Interviewer: The binder covers a surface made mostly of loops, with a few strand residues, on a YbhB/YbcL family Raf kinase inhibitor-like protein.

The target sequence: MPETANDFIIYSKVIVNGGKIPAKYTCDGEDISPQLSWSGAPAGTVSYALIVDDPDAPGKEFTHWVVYNLPADMVELEEGMAAFEIIKKGGSQGKNDLGMQGYGGPCPPKGKPHRYRFRIYALDTKLDLPSGVTKNNVMSLMKRHILAEAGIVGLYKRV

The starting minibinder: RLSEAVRERRARRYKALYEAALSDEDNLSGPEGDRVVEAYAGYLADPDGDDPARDVFAEVFQI

Predicted starting complex, target first:
Amino acid sequence: MPETANDFIIYSKVIVNGGKIPAKYTCDGEDISPQLSWSGAPAGTVSYALIVDDPDAPGKEFTHWVVYNLPADMVELEEGMAAFEIIKKGGSQGKNDLGMQGYGGPCPPKGKPHRYRFRIYALDTKLDLPSGVTKNNVMSLMKRHILAEAGIVGLYKRV
Amino acid sequence: RLSEAVRERRARRYKALYEAALSDEDNLSGPEGDRVVEAYAGYLADPDGDDPARDVFAEVFQI
């Protein structure tokens, strides 16, 4: 496999890019994080950050999940990954816009789908941040350290 | 009957949204604030019920 043919990508067993997010991962179901996998990280990757947000929320983007300092050899987050399990693997979770550490699932108004962006960043450093920081704290520190970025978009409409 | 884990996640979500609605930054006044307060009270009275609070919170917060 040619090295230059491999792009940094993120994908999920349960969400196809541009496809529907199953209710299991939303306020209408179990409200747990979906499974995510990634591959093709550039040489020099030291850590990953993962951010999930909704650009269709009123006013400004609404952040659903902030994860950082995932180890360079990690290629997957399992479904329903708890804060404790992320810490065991060396990562940290920040505060979402509900003010909670961890994942909070989609909960849009009935009838109008929202887009939920699952974005992963390959970084050339670990971020010297405590747990519980915001998306903006993470984005500010990682800005000059991003080697690659990948994302998928899931759609969710409540009926 | 909800599993304990689902019930705990739902409780945390609704408490966080209720507190956000009452905060200085997200203070909702008037009819939407009244709806959130009433929905949260209803949820607390019957946390394993049909959960009508979910629709109210979704309409108010749209996340």

How do they meet?

Designer: Binder helix 1 runs past target Glu30, Asp31, Leu98 and Met100. Helix 3 faces target Asp28, Cys107, Lys110 and Arg158, and the tail reaches target Phe62. Every structure and every gain, loss or tie here is computed, not measured. Each variant modifies the incumbent, our best design so far.

Interviewer: Does Arg12→His/Ala16→Pro/Leu17→Val strengthen, weaken or preserve binding?

Designer: It weakens it greatly, by this estimate, leaving no reliable pose. The original helix 1 residues rest against target Leu98 and Met100. Proline may disrupt that helix, though it isn't tested alone.

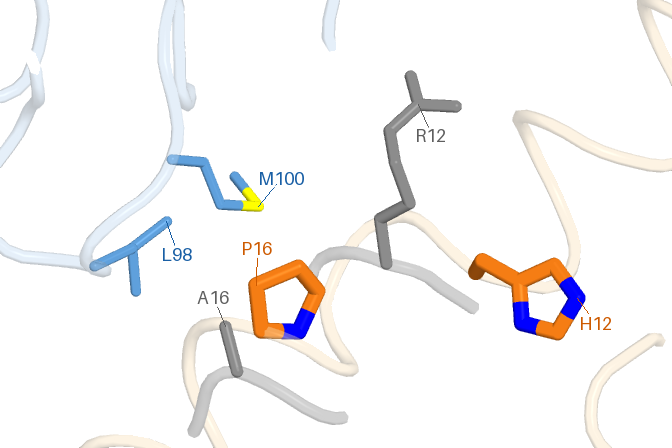
Ala16→Pro/Arg12→His overlaid on the earlier pose near target Leu98 and Met100, with old side chains gray, new ones orange and target residues blue. These views use one predicted model apiece and draw its polar contacts as dashes; a bond that most other predictions lack is treated as absent in the text.

Interviewer: Would Ala16→Gln outcompete the incumbent?

Designer: Plausibly not; they look evenly matched. Glutamine keeps alanine's contact with target Met100 but loses Leu98, while binder Arg54 drops its hydrogen bond to target Cys27. Position 16 apparently accommodates a longer, flexible side chain.

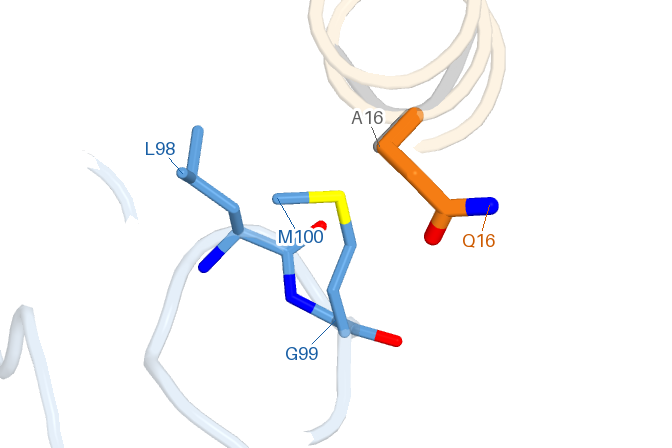
Ala16→Gln beside target Leu98, Gly99 and Met100.

Interviewer: Should Arg9→Ile/Arg13→Lys/Ile63→Val go into affinity maturation?

Designer: No; it seems to undermine binding badly, and its placement becomes uncertain. The arginines hydrogen-bond to target backbone at Glu30 and Gly105, and Arg13 pairs with target Asp31. Isoleucine's side chain cannot hydrogen-bond, lysine offers fewer donors, and valine shortens the reach toward target Phe62. Any could matter.

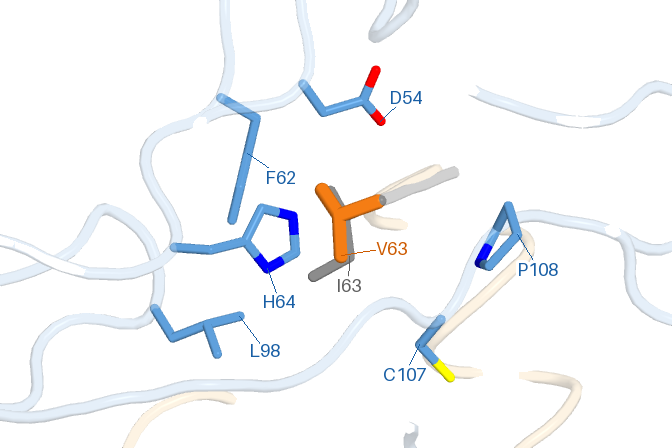
Ile63→Val near target Phe62, His64 and Cys107.

Interviewer: Assess whether Ala20→Leu damages binding.

Designer: It doesn't; predicted binding improves, and this becomes the incumbent. Alanine makes no lasting contact, and leucine only grazes target Asp97. However, binder Arg13 now meets target Leu98, and binder Ile63 meets target His64, so the benefit may be indirect.

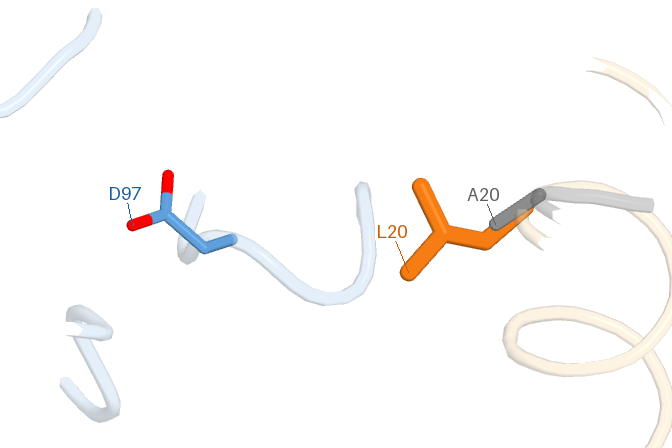
Ala20→Leu beside target Asp97.

Interviewer: What is your estimate for Arg12→Ala?

Designer: It preserves predicted binding, so the incumbent stays. Arginine lies against target Met100, whereas alanine hardly reaches it. That helix 1 contact looks dispensable.

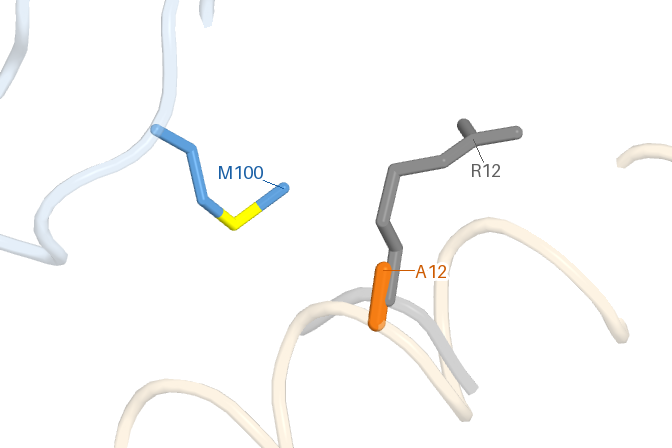
Arg12→Ala beside target Met100.

Interviewer: Would Ala16→Tyr/Leu20→Asn/Gln62→Phe/Ile63→Asp beat the incumbent?

Designer: No, plausibly it would lose heavily; no dependable pose emerges. Binder Ile63 nestles against target Phe62, His64 and Leu98, a largely nonpolar setting that should suit aspartate poorly. The helpful Leu20 also goes, and bulky rings arrive at 16 and 62, so the cause is unresolved.

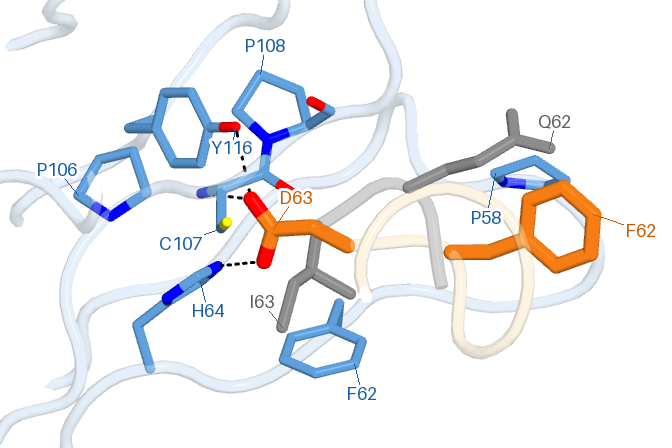
Ile63→Asp/Gln62→Phe near target Pro58, Phe62 and His64.

Interviewer: Does Ala58→Gln belong in affinity maturation?

Designer: No; it seems to undermine binding severely, with no convincing complex. Alanine on helix 3 fits against target Cys107 and Arg158. This lone substitution suggests there is too little room for glutamine.

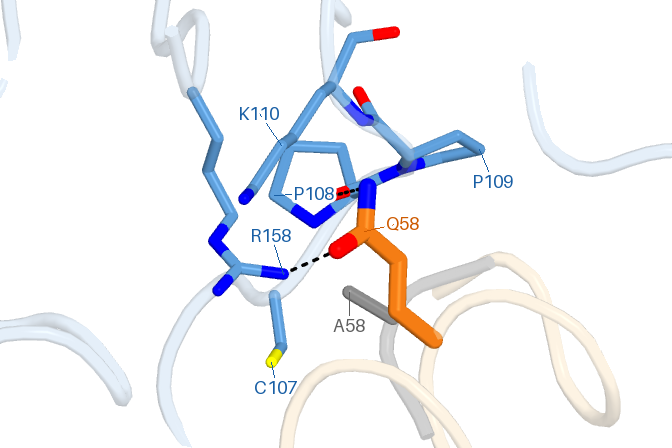
Ala58→Gln near target Cys107, Pro109 and Arg158.

Interviewer: Assess whether Leu2→Lys/Ala16→Ser/Glu59→Tyr/Phe61→Lys harms binding.

Designer: It does; predicted binding suffers greatly and the pose is unresolved. Binder Ala16 contacts target Leu98 and Met100, but Leu2 has no steady partner, and Glu59 and Phe61 merely brush target Pro109 and Pro58. Those contacts hardly explain it; losing leucine and phenylalanine might unsettle the binder's fold.

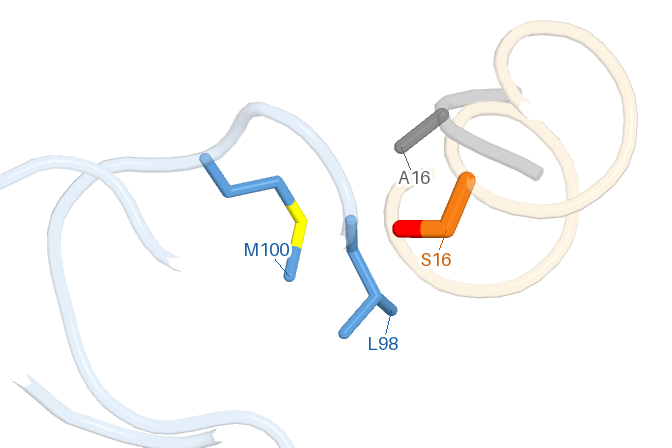
Ala16→Ser overlaid on the earlier pose near target Leu98 and Met100.

Interviewer: Does Arg9→Ile/Ala16→Tyr/Arg54→Gln/Asp55→Gln strengthen or weaken binding?

Designer: It weakens it sharply, by this estimate, without a credible pose. On helix 3, Arg54 pairs with target Asp28, and Asp55 with target Lys110 and Arg158. Neutral glutamines cannot make those salt bridges, though the helix 1 substitutions could also contribute.

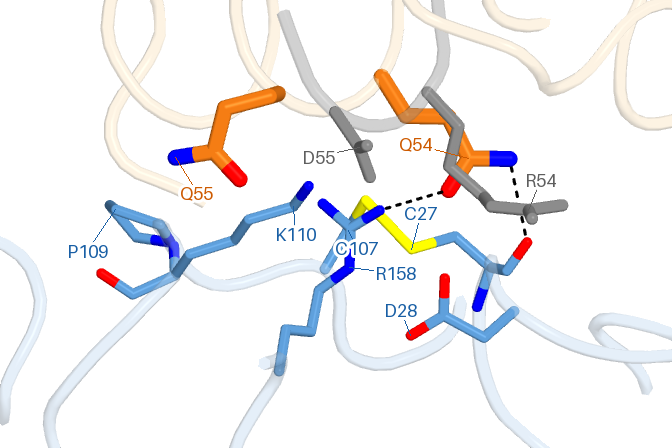
Arg54→Gln/Asp55→Gln near target Asp28, Lys110 and Arg158.

Interviewer: Would Val6→Thr/Glu25→Arg/Gln62→Gly outcompete the incumbent?

Designer: Plausibly not; they look level, so nothing carries forward. Threonine, similar in shape to valine, keeps the contact with target Glu30, and position 25 stays unengaged. Glycine only skims target Pro58, Pro109 and their neighbours, and binder Arg12 leaves target Met100. Glutamine's packing against those prolines seems optional.

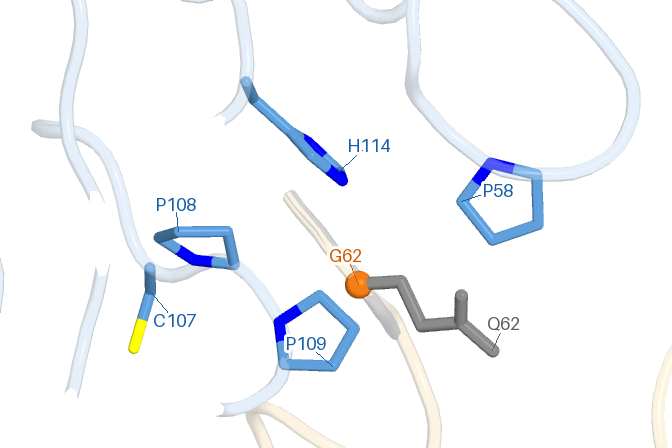
Gln62→Gly near target Pro58, Pro109 and His114.

Interviewer: Should Arg12→Ala/Ala16→Ser/Ala53→Val go into affinity maturation?

Designer: Yes; it seems to boost binding and becomes the incumbent. Ser16 hydrogen-bonds to the backbone of target Leu98, which alanine's methyl cannot do, and keeps Met100. Ala12 scarcely reaches Met100, and position 53 has no steady partner. Binder Arg10 gains hydrogen bonds to target Cys27 and Gly29, and Leu20 meets target Leu98, while Arg54 loses some packing against target Asp28. Serine is an appealing explanation, but it isn't isolated, and it also appears in an earlier losing combination.

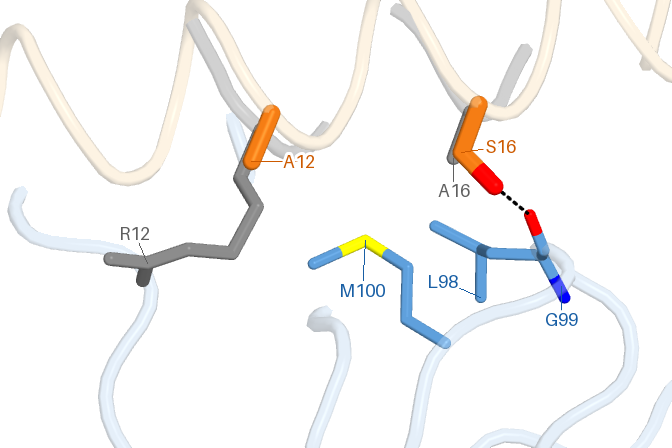
Ala16→Ser/Arg12→Ala beside target Leu98, Gly99 and Met100.

Interviewer: Assess whether Arg10→Lys/Ala12→Pro/Gln62→Asp/Ile63→Gly damages binding.

Designer: It does; predicted binding suffers badly, with no trustworthy placement. Glycine removes the side chain that meets target Phe62 and Leu98, lysine may not reproduce Arg10's hydrogen bonds, and proline could bend helix 1. Aspartate also puts charge beside the target prolines.

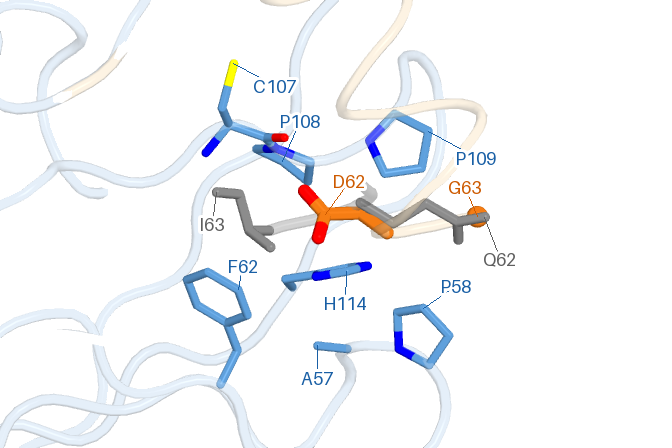
Ile63→Gly/Gln62→Asp overlaid on the earlier pose near target Pro58, Phe62 and Pro109.

Interviewer: What is your estimate for Ser23→Glu/Asp24→Gly/Glu25→Ala/Asp26→Phe?

Designer: It strengthens predicted binding, giving a new incumbent. None of the old residues, at the end of helix 1 and in the following loop, holds the target. Of the new ones, only Phe26 does, settling against target Phe62, while binder Ile63 loses its packing against target His64. Aromatic contact may help, but so might a reshaped, less acidic loop.

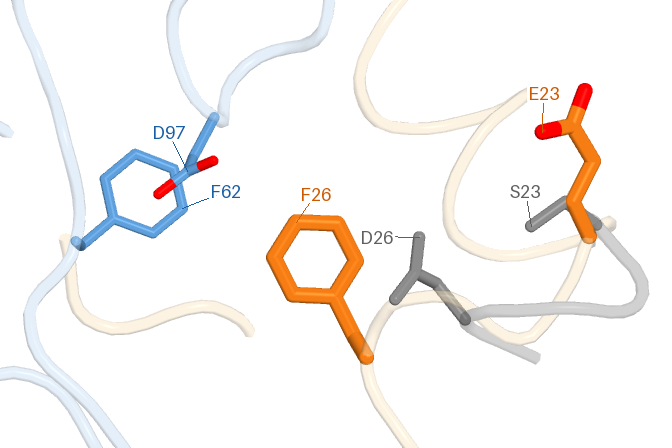
Asp26→Phe/Ser23→Glu near target Phe62 and Asp97, with the old binder overlaid on the new pose.

Interviewer: Would Ser16→Glu/Leu17→Ile/Ala58→Val beat the incumbent?

Designer: No, plausibly it would lose by far, lacking a settled pose. Valine may crowd target Cys107 and Arg158, consistent with glutamine's result there. Meanwhile, glutamate replaces serine's hydrogen-bond donor and isoleucine reshapes the contact with target Leu98.

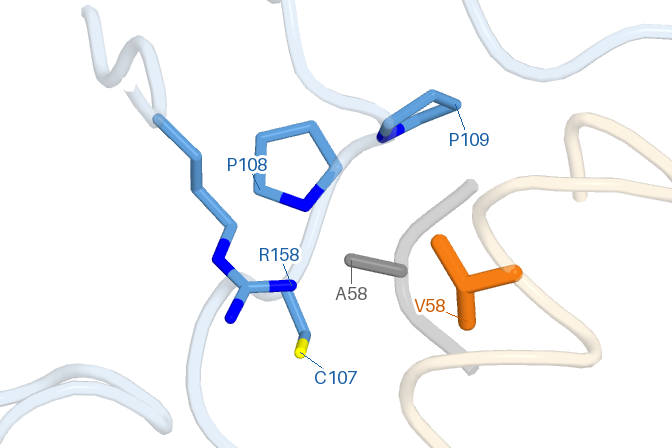
Ala58→Val near target Cys107, Pro109 and Arg158.

Interviewer: Should Arg10→Tyr/Ala12→Tyr/Arg54→Tyr/Ile63→Val advance?

Designer: No; it seems to undermine binding severely, and the docking is unreliable. The arginines engage the target loop from Cys27 to Gly29, where tyrosine cannot replace the salt bridge to Asp28. Added bulk at 12 and a shorter side chain at 63 could also contribute.

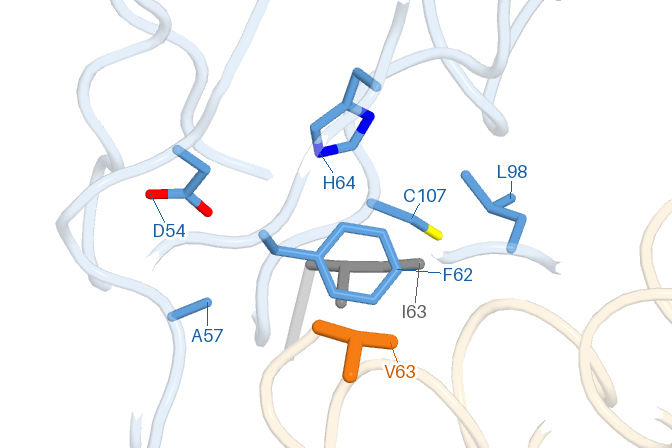
Ile63→Val overlaid on the earlier pose near target Phe62, His64 and Leu98.

Interviewer: Assess whether Arg13→Lys/Gln62→Tyr/Ile63→Leu damages binding.

Designer: It does; predicted binding suffers, though less drastically. Lysine keeps the salt bridge to target Asp31 but loses the hydrogen bond to Gly105. Tyrosine retains the target prolines. Leucine keeps its nonpolar partners, yet its backbone loses hydrogen bonds to target Tyr116 and Cys107. Binder Phe26 also leaves target Phe62. Precise geometry seems to matter beyond charge and greasiness.

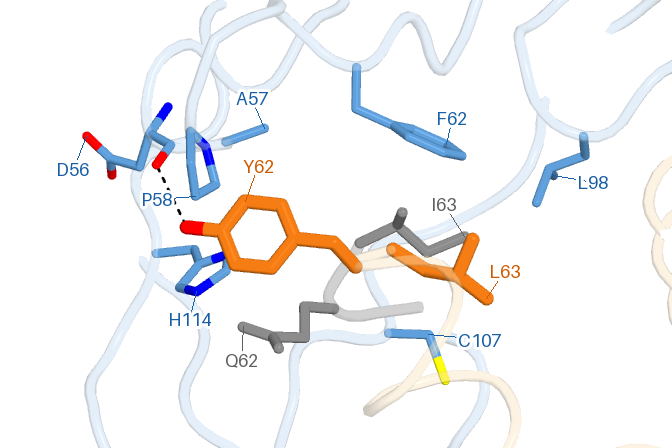
Ile63→Leu/Gln62→Tyr near target Pro58, Phe62 and Cys107.

Interviewer: Does Arg9→Lys/Ser16→Gln/Asp55→Glu strengthen, weaken or preserve binding?

Designer: It weakens it greatly, by this estimate. Gln16 keeps the hydrogen bond to target Leu98, and Glu55 keeps the salt bridges. Lys9, however, shifts from target Glu30 and Ile32 to Asp31, while binder Arg13 and Ile63 lose target Leu98. A subtly altered fit may contribute, but the contacts don't fully explain so large a drop.

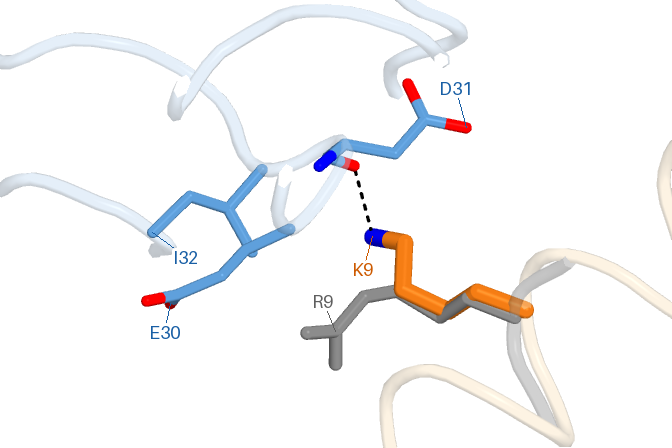
Arg9→Lys near target Glu30, Asp31 and Ile32.

Interviewer: Would Arg9→His/Leu17→Ser/Ala58→Ser outcompete the incumbent?

Designer: No, plausibly it would lose by a wide margin. Histidine also trades target Glu30 and Ile32 for Asp31, Ser17 gives up most of leucine's contact with target Leu98, and binder Arg10 loses target Cys27. Ser58 adds a hydrogen bond to target Arg158, and Arg54 regains one to Cys27, but these apparently don't compensate.

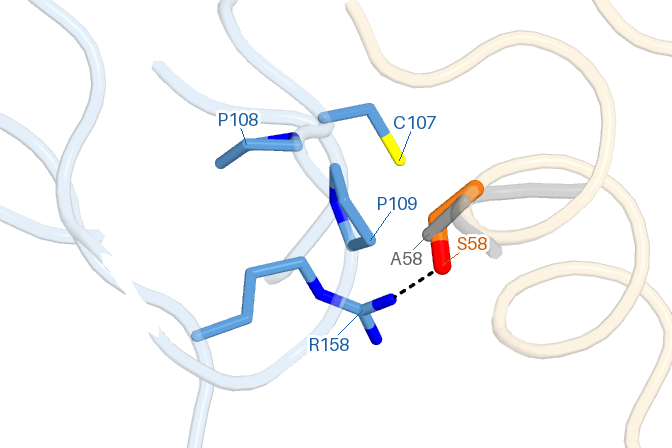
Ala58→Ser near target Cys107 and Arg158.

Interviewer: Should Ala12→Arg/Ser16→Ala/Val53→Ala go into affinity maturation?

Designer: No; it seems to undermine binding greatly. Arg12 only grazes target Met100, and position 53 remains unengaged. Ala16 touches target Leu98 without serine's hydrogen bond, while binder Arg10 loses target Cys27 and Gly29, and Arg13 loses Leu98. This reversal supports the earlier trio as a group.

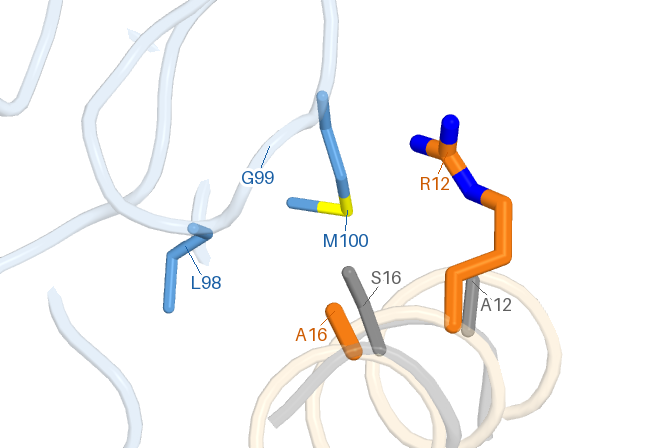
Ser16→Ala/Ala12→Arg beside target Leu98, Gly99 and Met100.

Interviewer: Which design comes out best overall?

Designer: The one carrying Arg12→Ala/Ala16→Ser/Ala20→Leu/Ser23→Glu/Asp24→Gly/Glu25→Ala/Asp26→Phe/Ala53→Val. It is predicted to bind far better than the start, with a confidently modelled interface.

Its sequence: RLSEAVRERRAARYKSLYELALEGAFNLSGPEGDRVVEAYAGYLADPDGDDPVRDVFAEVFQI

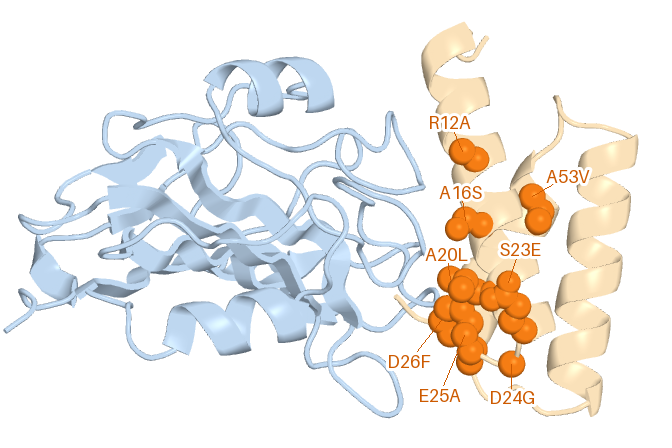
The final complex, with the target pale blue, the binder pale orange and side chains differing from the start as orange spheres.

Interviewer: What does this target want from a binder?

Designer: The predictions favor arginines at binder positions 9, 10 and 13, donating hydrogen bonds to target loop backbones, with Arg13 also pairing with target Asp31. Around target Leu98, they favor serine at 16 and leucines at 17 and 20. Target Phe62 suits hydrophobic partners: binder Phe26 and the terminal Ile63, whose backbone bonds to target His64, Cys107 and Tyr116. On helix 3, they favor positive Arg54 facing target Asp28, negative Asp55 facing target Lys110 and Arg158, and little Ala58 against target Cys107.

Binder positions 6, 12 and 62 tolerate some change. The predictions argue most directly against bulk at 58. With less certainty, since these substitutions come in groups, avoid helix prolines, lost salt bridges, and even conservative replacements of the helix 1 arginines at 9, 10 and 13 or of Ile63.